The antibody Fv covers a mixed surface on the PB1 domain of human protein kinase C zeta: a helix rich in acidic side chains, the polar loop that follows it, and the edge of a nearby strand. All structures and binding effects here come from computational prediction, not laboratory measurement.

Target sequence: RVRLKAHYGGDIFITSVDAATTFEELCEEVRDMCRLHQQHPLTLKWVDSEGDPCTVSSQMELEEAFRLARQCRDEGLIIHVFPS

Starting Fv: VH: QVQLVQSGAEVKKPGASVKVSCKGSGYNFDRGPLHWVRQAPGQRLEWIGEIRLKYGDTYYNQKFKGRVTLTVDISASTAYMELSSLRSEDTAVYYCARPFWEDGDNLLTLVWGQGTLVTVSS VL: DVVMTQSPLSLPVTPGEPASISCRSSQSLLDDNGYTFLNWYLQKPGQSPQLLIYGVSRRASGVPDRFSGSGSGTDFTLKISRVEAEDVGVYYCMQASKTPQTFGQGTKVEIK

Computed backbone of the complex, before any changes:
Amino acid sequence: RVRLKAHYGGDIFITSVDAATTFEELCEEVRDMCRLHQQHPLTLKWVDSEGDPCTVSSQMELEEAFRLARQCRDEGLIIHVFPS
Amino acid sequence: QVQLVQSGAEVKKPGASVKVSCKGSGYNFDRGPLHWVRQAPGQRLEWIGEIRLKYGDTYYNQKFKGRVTLTVDISASTAYMELSSLRSEDTAVYYCARPFWEDGDNLLTLVWGQGTLVTVSS
Amino acid sequence: DVVMTQSPLSLPVTPGEPASISCRSSQSLLDDNGYTFLNWYLQKPGQSPQLLIYGVSRRASGVPDRFSGSGSGTDFTLKISRVEAEDVGVYYCMQASKTPQTFGQGTKVEIK
């Protein structure tokens, strides 16, 4: 399981997701925990080891974010949520 | 396949309660909200409320507050809507429904249960 | 509650021709983030409703491109560019921008 820390509207929401979570499943969980309508479009940006926001918009980008987070021995992903 | 299967039709007398079940299959049941909607014969659809299945919090249409209770048993992949103090105007088909984002096309759809007819008559 | 008003309430159509259904809300449906949660549903005889359009103009998964939605604020339109026999049923608009979520009266589309 991977810890997910989501920043939305000045709040921080924490949950765990399966490492096999698809991008669509991640977005559904993010909407649900932040109390956004499931119809709401999202822009997600994960924070890399240098503190830079990197957009995650596909399954491939999500898998790369997980890989880089483990490579830097991070405890999970920090994601900023934008109802774009 | 993602499905919501509801309990069967019920006939009730005024003043009784009814509890309709909605069982999910083909997906992680605690993912996303579940809505309840009803449709009286020949009438428009009417939103009853929603429950965030993972978190258990509920939001009700004020029209039904005090008479409706939404609950979930995650281990049984089943949600419930209980409506008390039934009146003849509560005769309707009751639906559960949830939004679902398709992995392949990344487009929204809505999965509906088949509906449960509740008839309230003396 | 936001009142949703559809026009017409009955719409006889000839297959192959366009159809248009209007939906008006009693309040603006624009939310704080600039989004409008206005959906269209089709309920075919004897079936559960099915989602056609969400977010004013986005087609739901599996919905043919002959269906389109448009509008803003309080005025919204569903168009069917070429009606097919399978398109008969009752069409509902619904807003999810304000609580409680509310539906229009429905527009019955039938072959004439």

Numbering runs sequentially along each chain, without an antibody scheme.

## Mutant 1: light-chain Ala96

Light-chain Ala96 to Asn changes a CDR-L3 residue that grazes target His37. The model says this leaves the interface about as strong as before. Asn96 packs and hydrogen-bonds against His37, but burying polar groups may cost as much as those bonds repay.

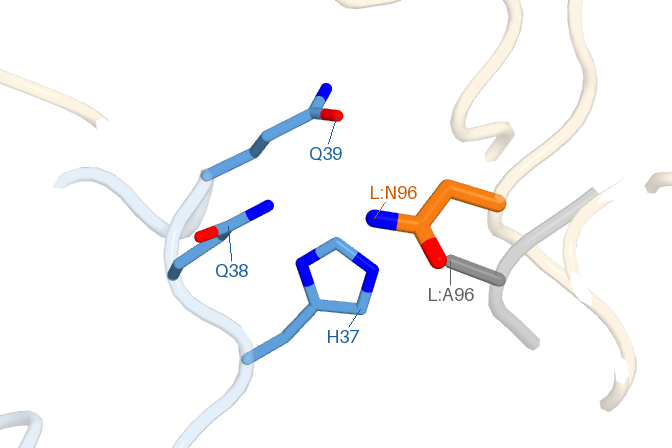
Light-chain Ala96 to Asn near target His37, Gln38 and Gln39, with the old side chain gray, the new one orange and target residues blue. In every panel, a dashed line is a polar contact in that particular model; the text follows the consensus of the predictions, so the two can differ.

## Mutant 2: CDR-H2, H3 and L1

Heavy-chain Arg52 to His and Glu102 to His come with light-chain Phe37 to Tyr. On the target, Arg52 hydrogen-bonds to the Asp32 backbone and lies against Arg35, Glu102 brushes Glu24, and Phe37 rests on His37, Gln39 and His40. The combination seems to diminish predicted affinity. No reliable pose emerges, so contacts cannot explain the loss.

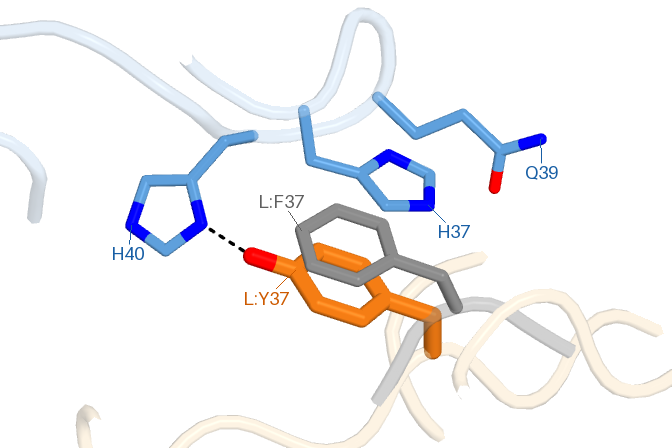
Light-chain Phe37 to Tyr with target His37, Gln39 and His40.

## Mutant 3: CDR-H1, H2 and L1

Heavy-chain Gly32 to Asn and Tyr59 to Trp join light-chain Phe37 to Leu. Gly32 skims target Asp32, Tyr59 hydrogen-bonds to target Arg35, and Phe37 covers the polar loop. Together they make for a far worse predicted binder. The model cannot place this Fv confidently, and no single substitution can be blamed.

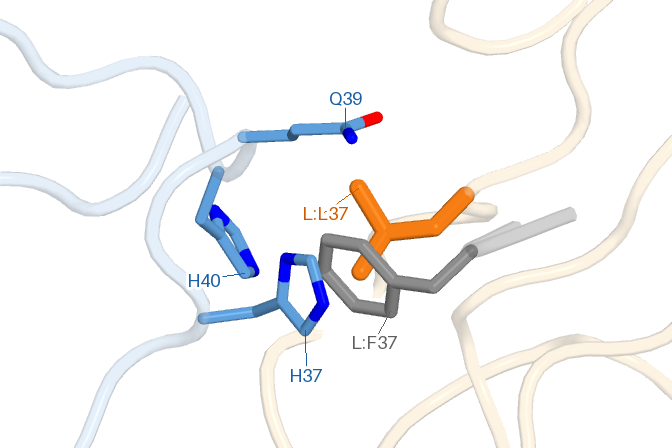
Light-chain Phe37 to Leu with target His37, Gln39 and His40.

## Mutant 4: heavy-chain Pro33

Heavy-chain Pro33 to Ser removes a CDR-H1 ring that sits against target Gln38. The mutant is predicted to stick about as well as the best design so far, still the starting Fv. Ser33 hardly reaches Gln38, but new hydrogen bonds elsewhere may compensate.

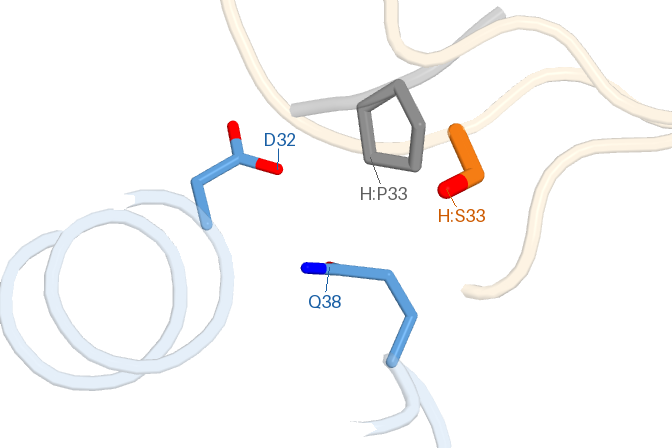
Heavy-chain Pro33 to Ser near target Asp32 and Gln38.

## Mutant 5: light-chain Gln101

Light-chain Gln101 to Tyr alters a CDR-L3 position with no consistent target contact. The model says it slightly strengthens the interface, and Tyr101 is carried forward. The ring only grazes target His37. It may fill space beside the loop, though the contacts explain little.

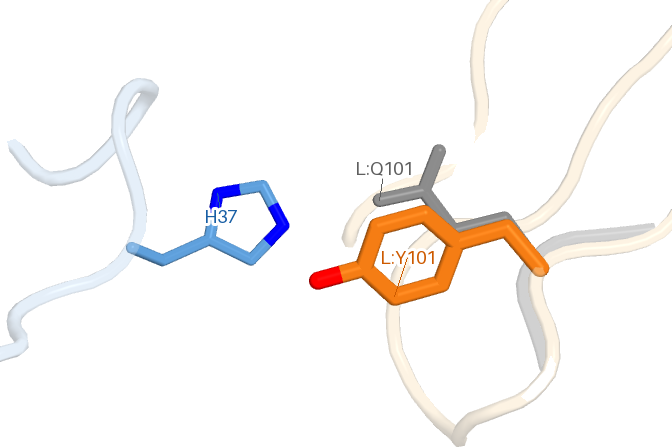
Light-chain Gln101 to Tyr beside target His37.

## Mutant 6: light-chain Phe37

Light-chain Phe37 to Tyr, now alone, adds a hydroxyl to the CDR-L1 ring lying on target His37, Gln39 and His40. It seems to leave predicted affinity intact. Tyr37 trades packing against His40 for a hydrogen bond to it, apparently with no net benefit, so Phe stays.

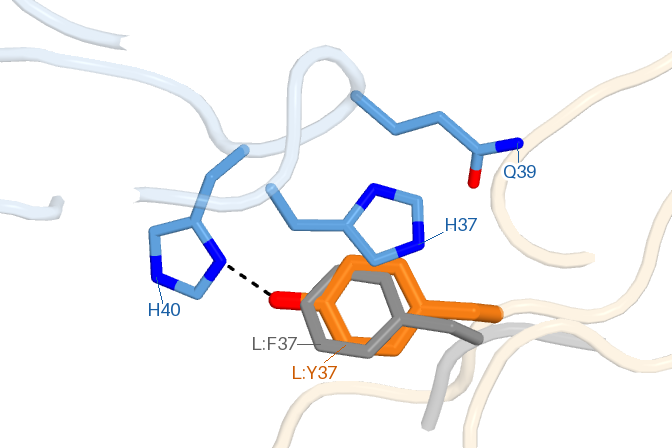
Light-chain Phe37 to Tyr beside target His37, Gln39 and His40.

## Mutant 7: heavy-chain Trp101

Heavy-chain Trp101 to Glu replaces a CDR-H3 indole that nestles among target Glu28, Arg31 and Gln39 and hydrogen-bonds to the Gln38 backbone. This makes for a worse binder in the model. Glu101 gains a salt bridge to target Arg31 but loses the packing and the Gln38 bond. An ion pair probably cannot replace a broad ring spanning helix and loop.

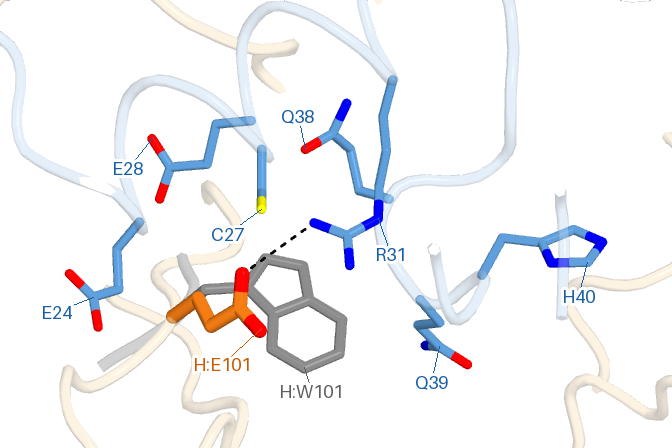
Heavy-chain Trp101 to Glu among target residues including Glu28, Arg31, Gln38 and Gln39.

## Mutant 8: CDR-H2 and L1

Heavy-chain Gly56 to Arg accompanies light-chain Asp32 to Ser and Phe37 to Tyr. Only Phe37, on the polar loop, has steady target contacts. This Fv is expected to stick about as well as the best design so far. Tyr37 again hydrogen-bonds to target His40, while the other two still make no lasting contact, which may be why little changes.

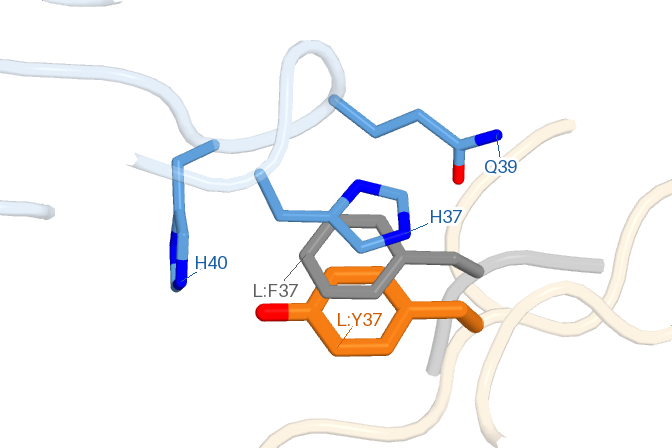
Light-chain Phe37 to Tyr near target His37, Gln39 and His40.

## Mutant 9: heavy-chain Arg31

Heavy-chain Arg31 to Asn removes a CDR-H1 charge paired with target Glu25 and Glu28. The model says the interface holds about level. Asn31 hydrogen-bonds to target Glu28 and the backbone of Glu25 and Glu29, plausibly offsetting the lost salt bridges.

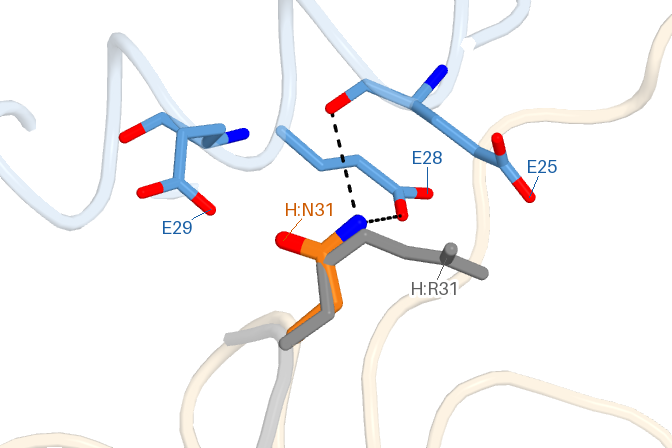
Heavy-chain Arg31 to Asn with target Glu25, Glu28 and Glu29.

## Mutant 10: light-chain Tyr54

Light-chain Tyr54 to Thr shrinks a framework residue that leans on target Gln39. Computed affinity seems essentially unchanged. Thr54 hydrogen-bonds to Gln39 instead, suggesting that either kind of contact serves here.

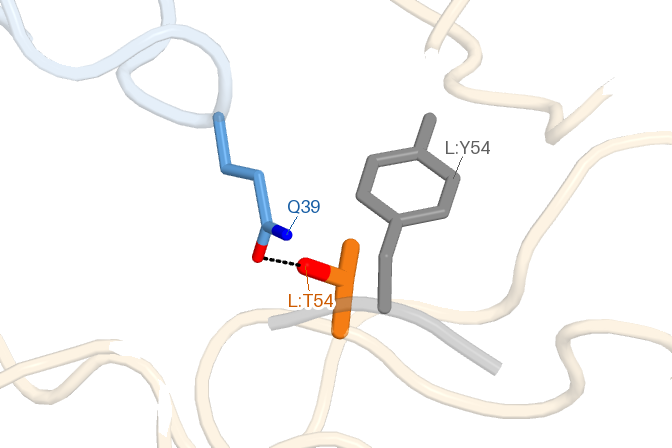
Light-chain Tyr54 to Thr beside target Gln39.

## Mutant 11: heavy-chain Arg31 again

Heavy-chain Arg31 to Tyr puts a ring where arginine pairs with target Glu25 and Glu28. It makes for a predicted binder of similar strength. Tyr31 lies against target Glu25 and Glu29 and hydrogen-bonds to Thr21. Since Asn is also tolerated, positive charge looks optional here despite the acidic surroundings.

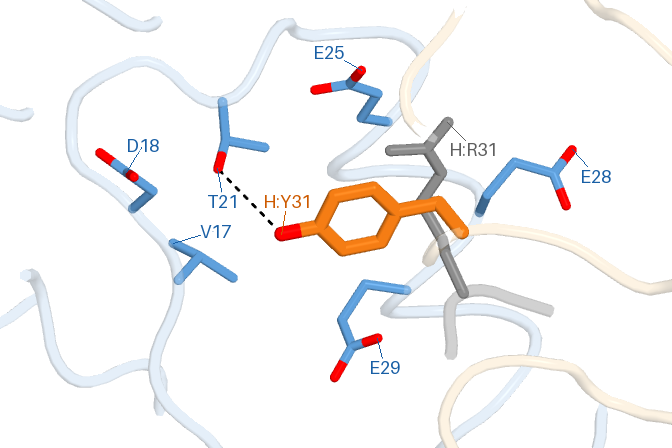
Heavy-chain Arg31 to Tyr near target residues including Thr21, Glu25, Glu28 and Glu29.

## Mutant 12: heavy-chain Phe100

Heavy-chain Phe100 to Gly strips the side chain from a CDR-H3 residue that scarcely meets target Glu28. The mutant is predicted to stick less well than the best design so far. Gly100 is equally marginal, but neighboring Trp101 loses its packing and backbone hydrogen bond with Glu28. Phe100 probably braces CDR-H3 in a way flexible glycine cannot.

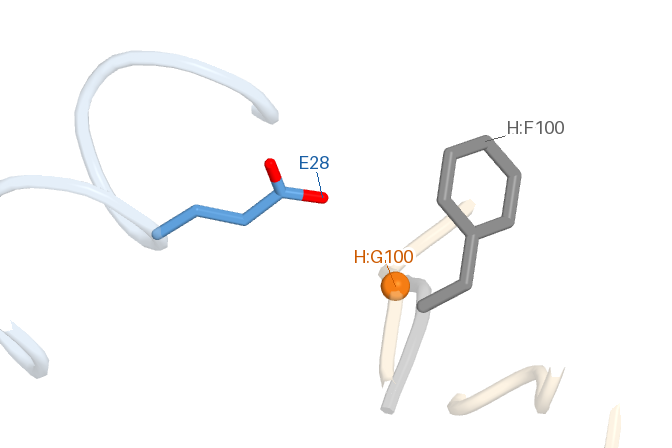
Heavy-chain Phe100 to Gly near target Glu28.

## Mutant 13: heavy-chain Asp103

Heavy-chain Asp103 to Tyr removes a CDR-H3 negative charge lying against target Glu24. The model says interface strength barely moves. Tyr103 settles on target Thr22, while heavy-chain Arg98 loses its salt bridge to target Glu28, perhaps canceling any relief from repulsion.

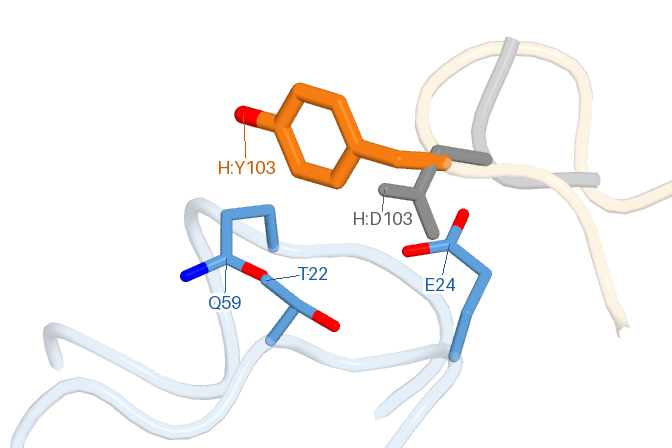
Heavy-chain Asp103 to Tyr with target Thr22, Glu24 and Gln59.

## Mutant 14: CDR-H1, H3 and L3

Heavy-chain Gly32 to Arg and Asn106 to Arg come with light-chain Ala96 to Gln. The backbones of Gly32 and Ala96 hydrogen-bond to target Asp32 and His37 respectively, and Asn106 brushes target Glu24. The set seems to diminish modeled affinity.

Arg32 and Arg106 form salt bridges to target Glu28 and Glu24, and Gln96 bonds to target Gln39. However, heavy-chain Arg52 and Tyr55 lose their hydrogen bonds to target Asp32 and Glu29. The combined bulk may shift CDR-H2 on the helix.

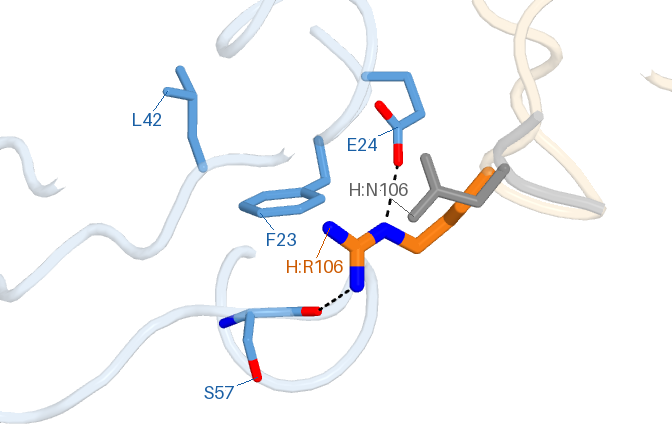
Heavy-chain Asn106 to Arg with target Phe23, Glu24, Leu42 and Ser57.

## Mutant 15: CDR-H3 and L1

Heavy-chain Pro99 to Asn and Glu102 to Lys join light-chain Phe37 to Tyr. Pro99 rests on target Gln38, Glu102 skims target Glu24, and Phe37 covers the polar loop. This Fv is predicted to stick better than the best design so far, and all three substitutions are carried forward.

Asn99 keeps the Gln38 contact and adds a hydrogen bond to target Gln39, while Tyr37 bonds to target His40. Lys102 still hardly meets Glu24, though its charge may suit the acidic helix at a distance. Tyr37 alone changed little earlier, which points toward the heavy-chain pair without separating them.

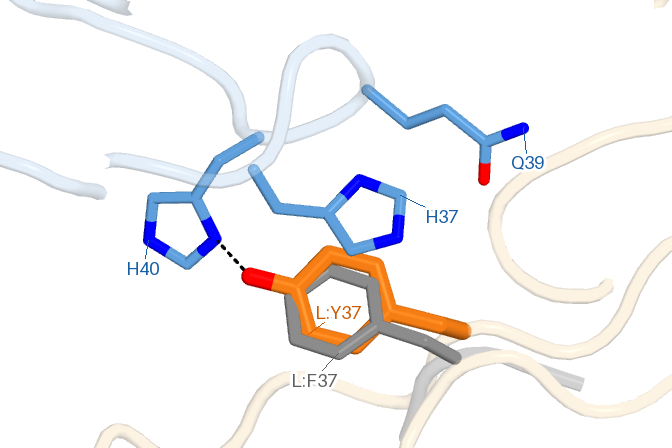
Light-chain Phe37 to Tyr alongside target His37, Gln39 and His40.

## Mutant 16: light-chain Tyr37

Light-chain Tyr37 to Phe removes the hydroxyl from a ring that covers target His37, Gln39 and His40 and hydrogen-bonds to His40. The model says this strengthens the interface, so Phe37 is kept. The packing survives without the bond. Tyr was neutral earlier and is less favorable here, so its hydroxyl may at best repay the cost of shedding water.

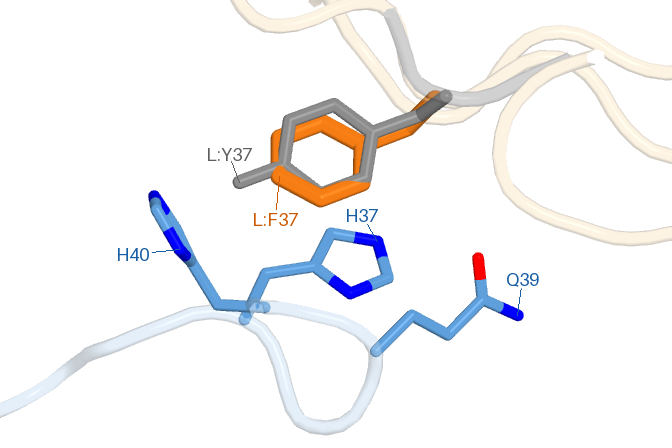
Light-chain Tyr37 to Phe with target His37, Gln39 and His40.

## Mutant 17: heavy-chain Asp105

Heavy-chain Asp105 to Asn neutralizes a CDR-H3 residue at the fringe of target Glu24. It seems to leave predicted affinity intact. Asn105 hydrogen-bonds to target Arg31 and the Leu42 backbone, but heavy-chain Lys54 loses its bond to target Thr15, possibly evening things out.

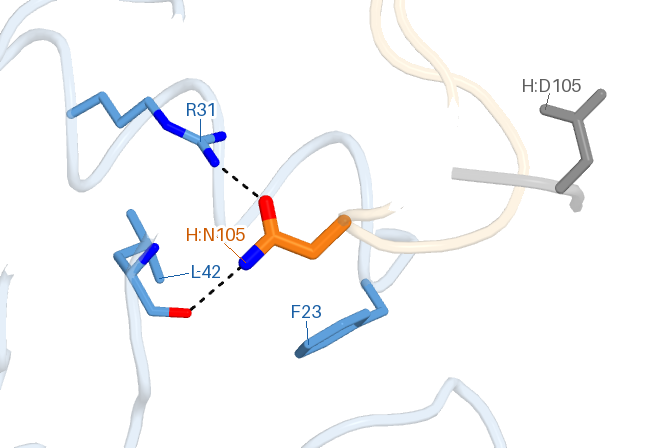
Heavy-chain Asp105 to Asn near target Phe23, Arg31 and Leu42, with the old binder overlaid on the new pose.

## Mutant 18: light-chain Asn39

Light-chain Asn39 to Tyr enlarges a CDR-L1 residue in faint contact with target Gln39. That makes for a far worse predicted binder. Tyr39 packs and hydrogen-bonds against Gln39, but heavy-chain Asn99 loses its own bond there, and light-chain Tyr35 comes off target His40. The ring probably crowds an already occupied site.

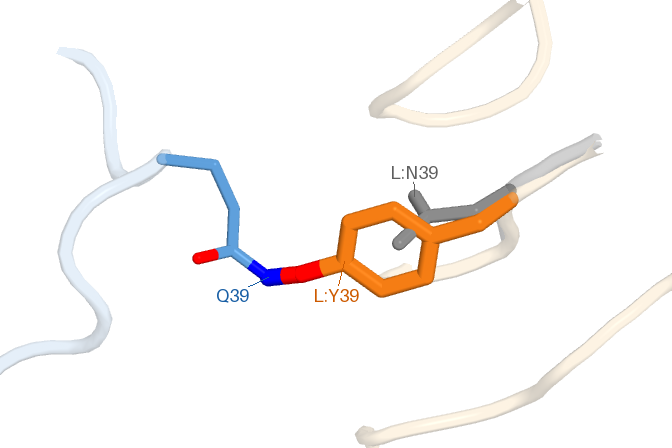
Light-chain Asn39 to Tyr beside target Gln39.

## Mutant 19: heavy-chain Arg52

Heavy-chain Arg52 to Tyr replaces the CDR-H2 residue that bonds to the target Asp32 backbone and lies against like-charged target Arg35. The mutant is expected to stick far less well than the best design so far. Tyr52 still meets Arg35, but the backbone bond disappears, as do hydrogen bonds from heavy-chain Lys54 and Tyr55 to target Thr15 and Glu29. Arginine likely anchors this whole CDR, consistent with the poorer mutant containing His52.

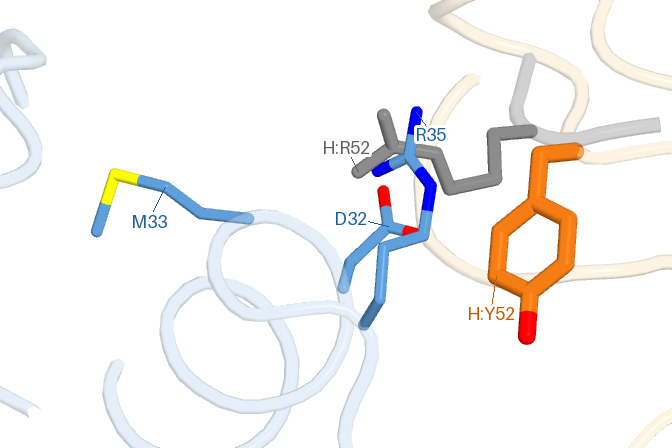
Heavy-chain Arg52 to Tyr with target Asp32, Met33 and Arg35.

## The best design and what the target wants

Mutant 16 is the best overall, carrying heavy-chain Pro99 to Asn and Glu102 to Lys plus light-chain Gln101 to Tyr. It is predicted to bind far better than the starting Fv, although confidence in its modeled interface is only moderate.

Final Fv: VH: QVQLVQSGAEVKKPGASVKVSCKGSGYNFDRGPLHWVRQAPGQRLEWIGEIRLKYGDTYYNQKFKGRVTLTVDISASTAYMELSSLRSEDTAVYYCARNFWKDGDNLLTLVWGQGTLVTVSS VL: DVVMTQSPLSLPVTPGEPASISCRSSQSLLDDNGYTFLNWYLQKPGQSPQLLIYGVSRRASGVPDRFSGSGSGTDFTLKISRVEAEDVGVYYCMQASKTPYTFGQGTKVEIK

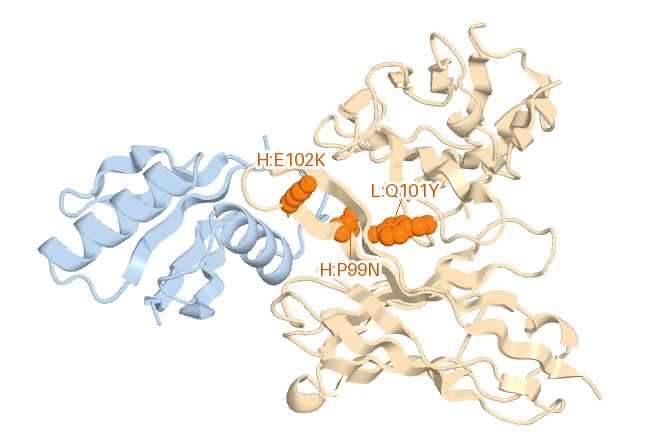
The whole final complex, with the target pale blue, the binder pale orange and side chains that differ from the start as orange spheres.

Along the target helix, the predictions favor heavy-chain Arg52 as a long hydrogen-bond donor, supported by Lys54 and Tyr55 against target Glu29. They also favor large aromatics in CDR-H3, with Trp101 bridging helix and loop and Phe100 apparently holding it in place. Heavy-chain positions 31, 33, 103 and 105 tolerate the substitutions tried.

On the polar loop, the predictions favor Phe at light-chain 37, a compact side chain such as Asn at light-chain 39 and, slightly, Tyr at light-chain 101. Heavy-chain Asn99, bonding to target Gln39, is favored together with Lys102 near the acidic helix.

The modeled results argue against crowding target Gln39, stripping the CDR-H3 aromatics, or replacing heavy-chain Arg52 just because it neighbors another positive charge. Added salt bridges and hydrogen bonds often bring no predicted gain, so judge each by the contacts it displaces.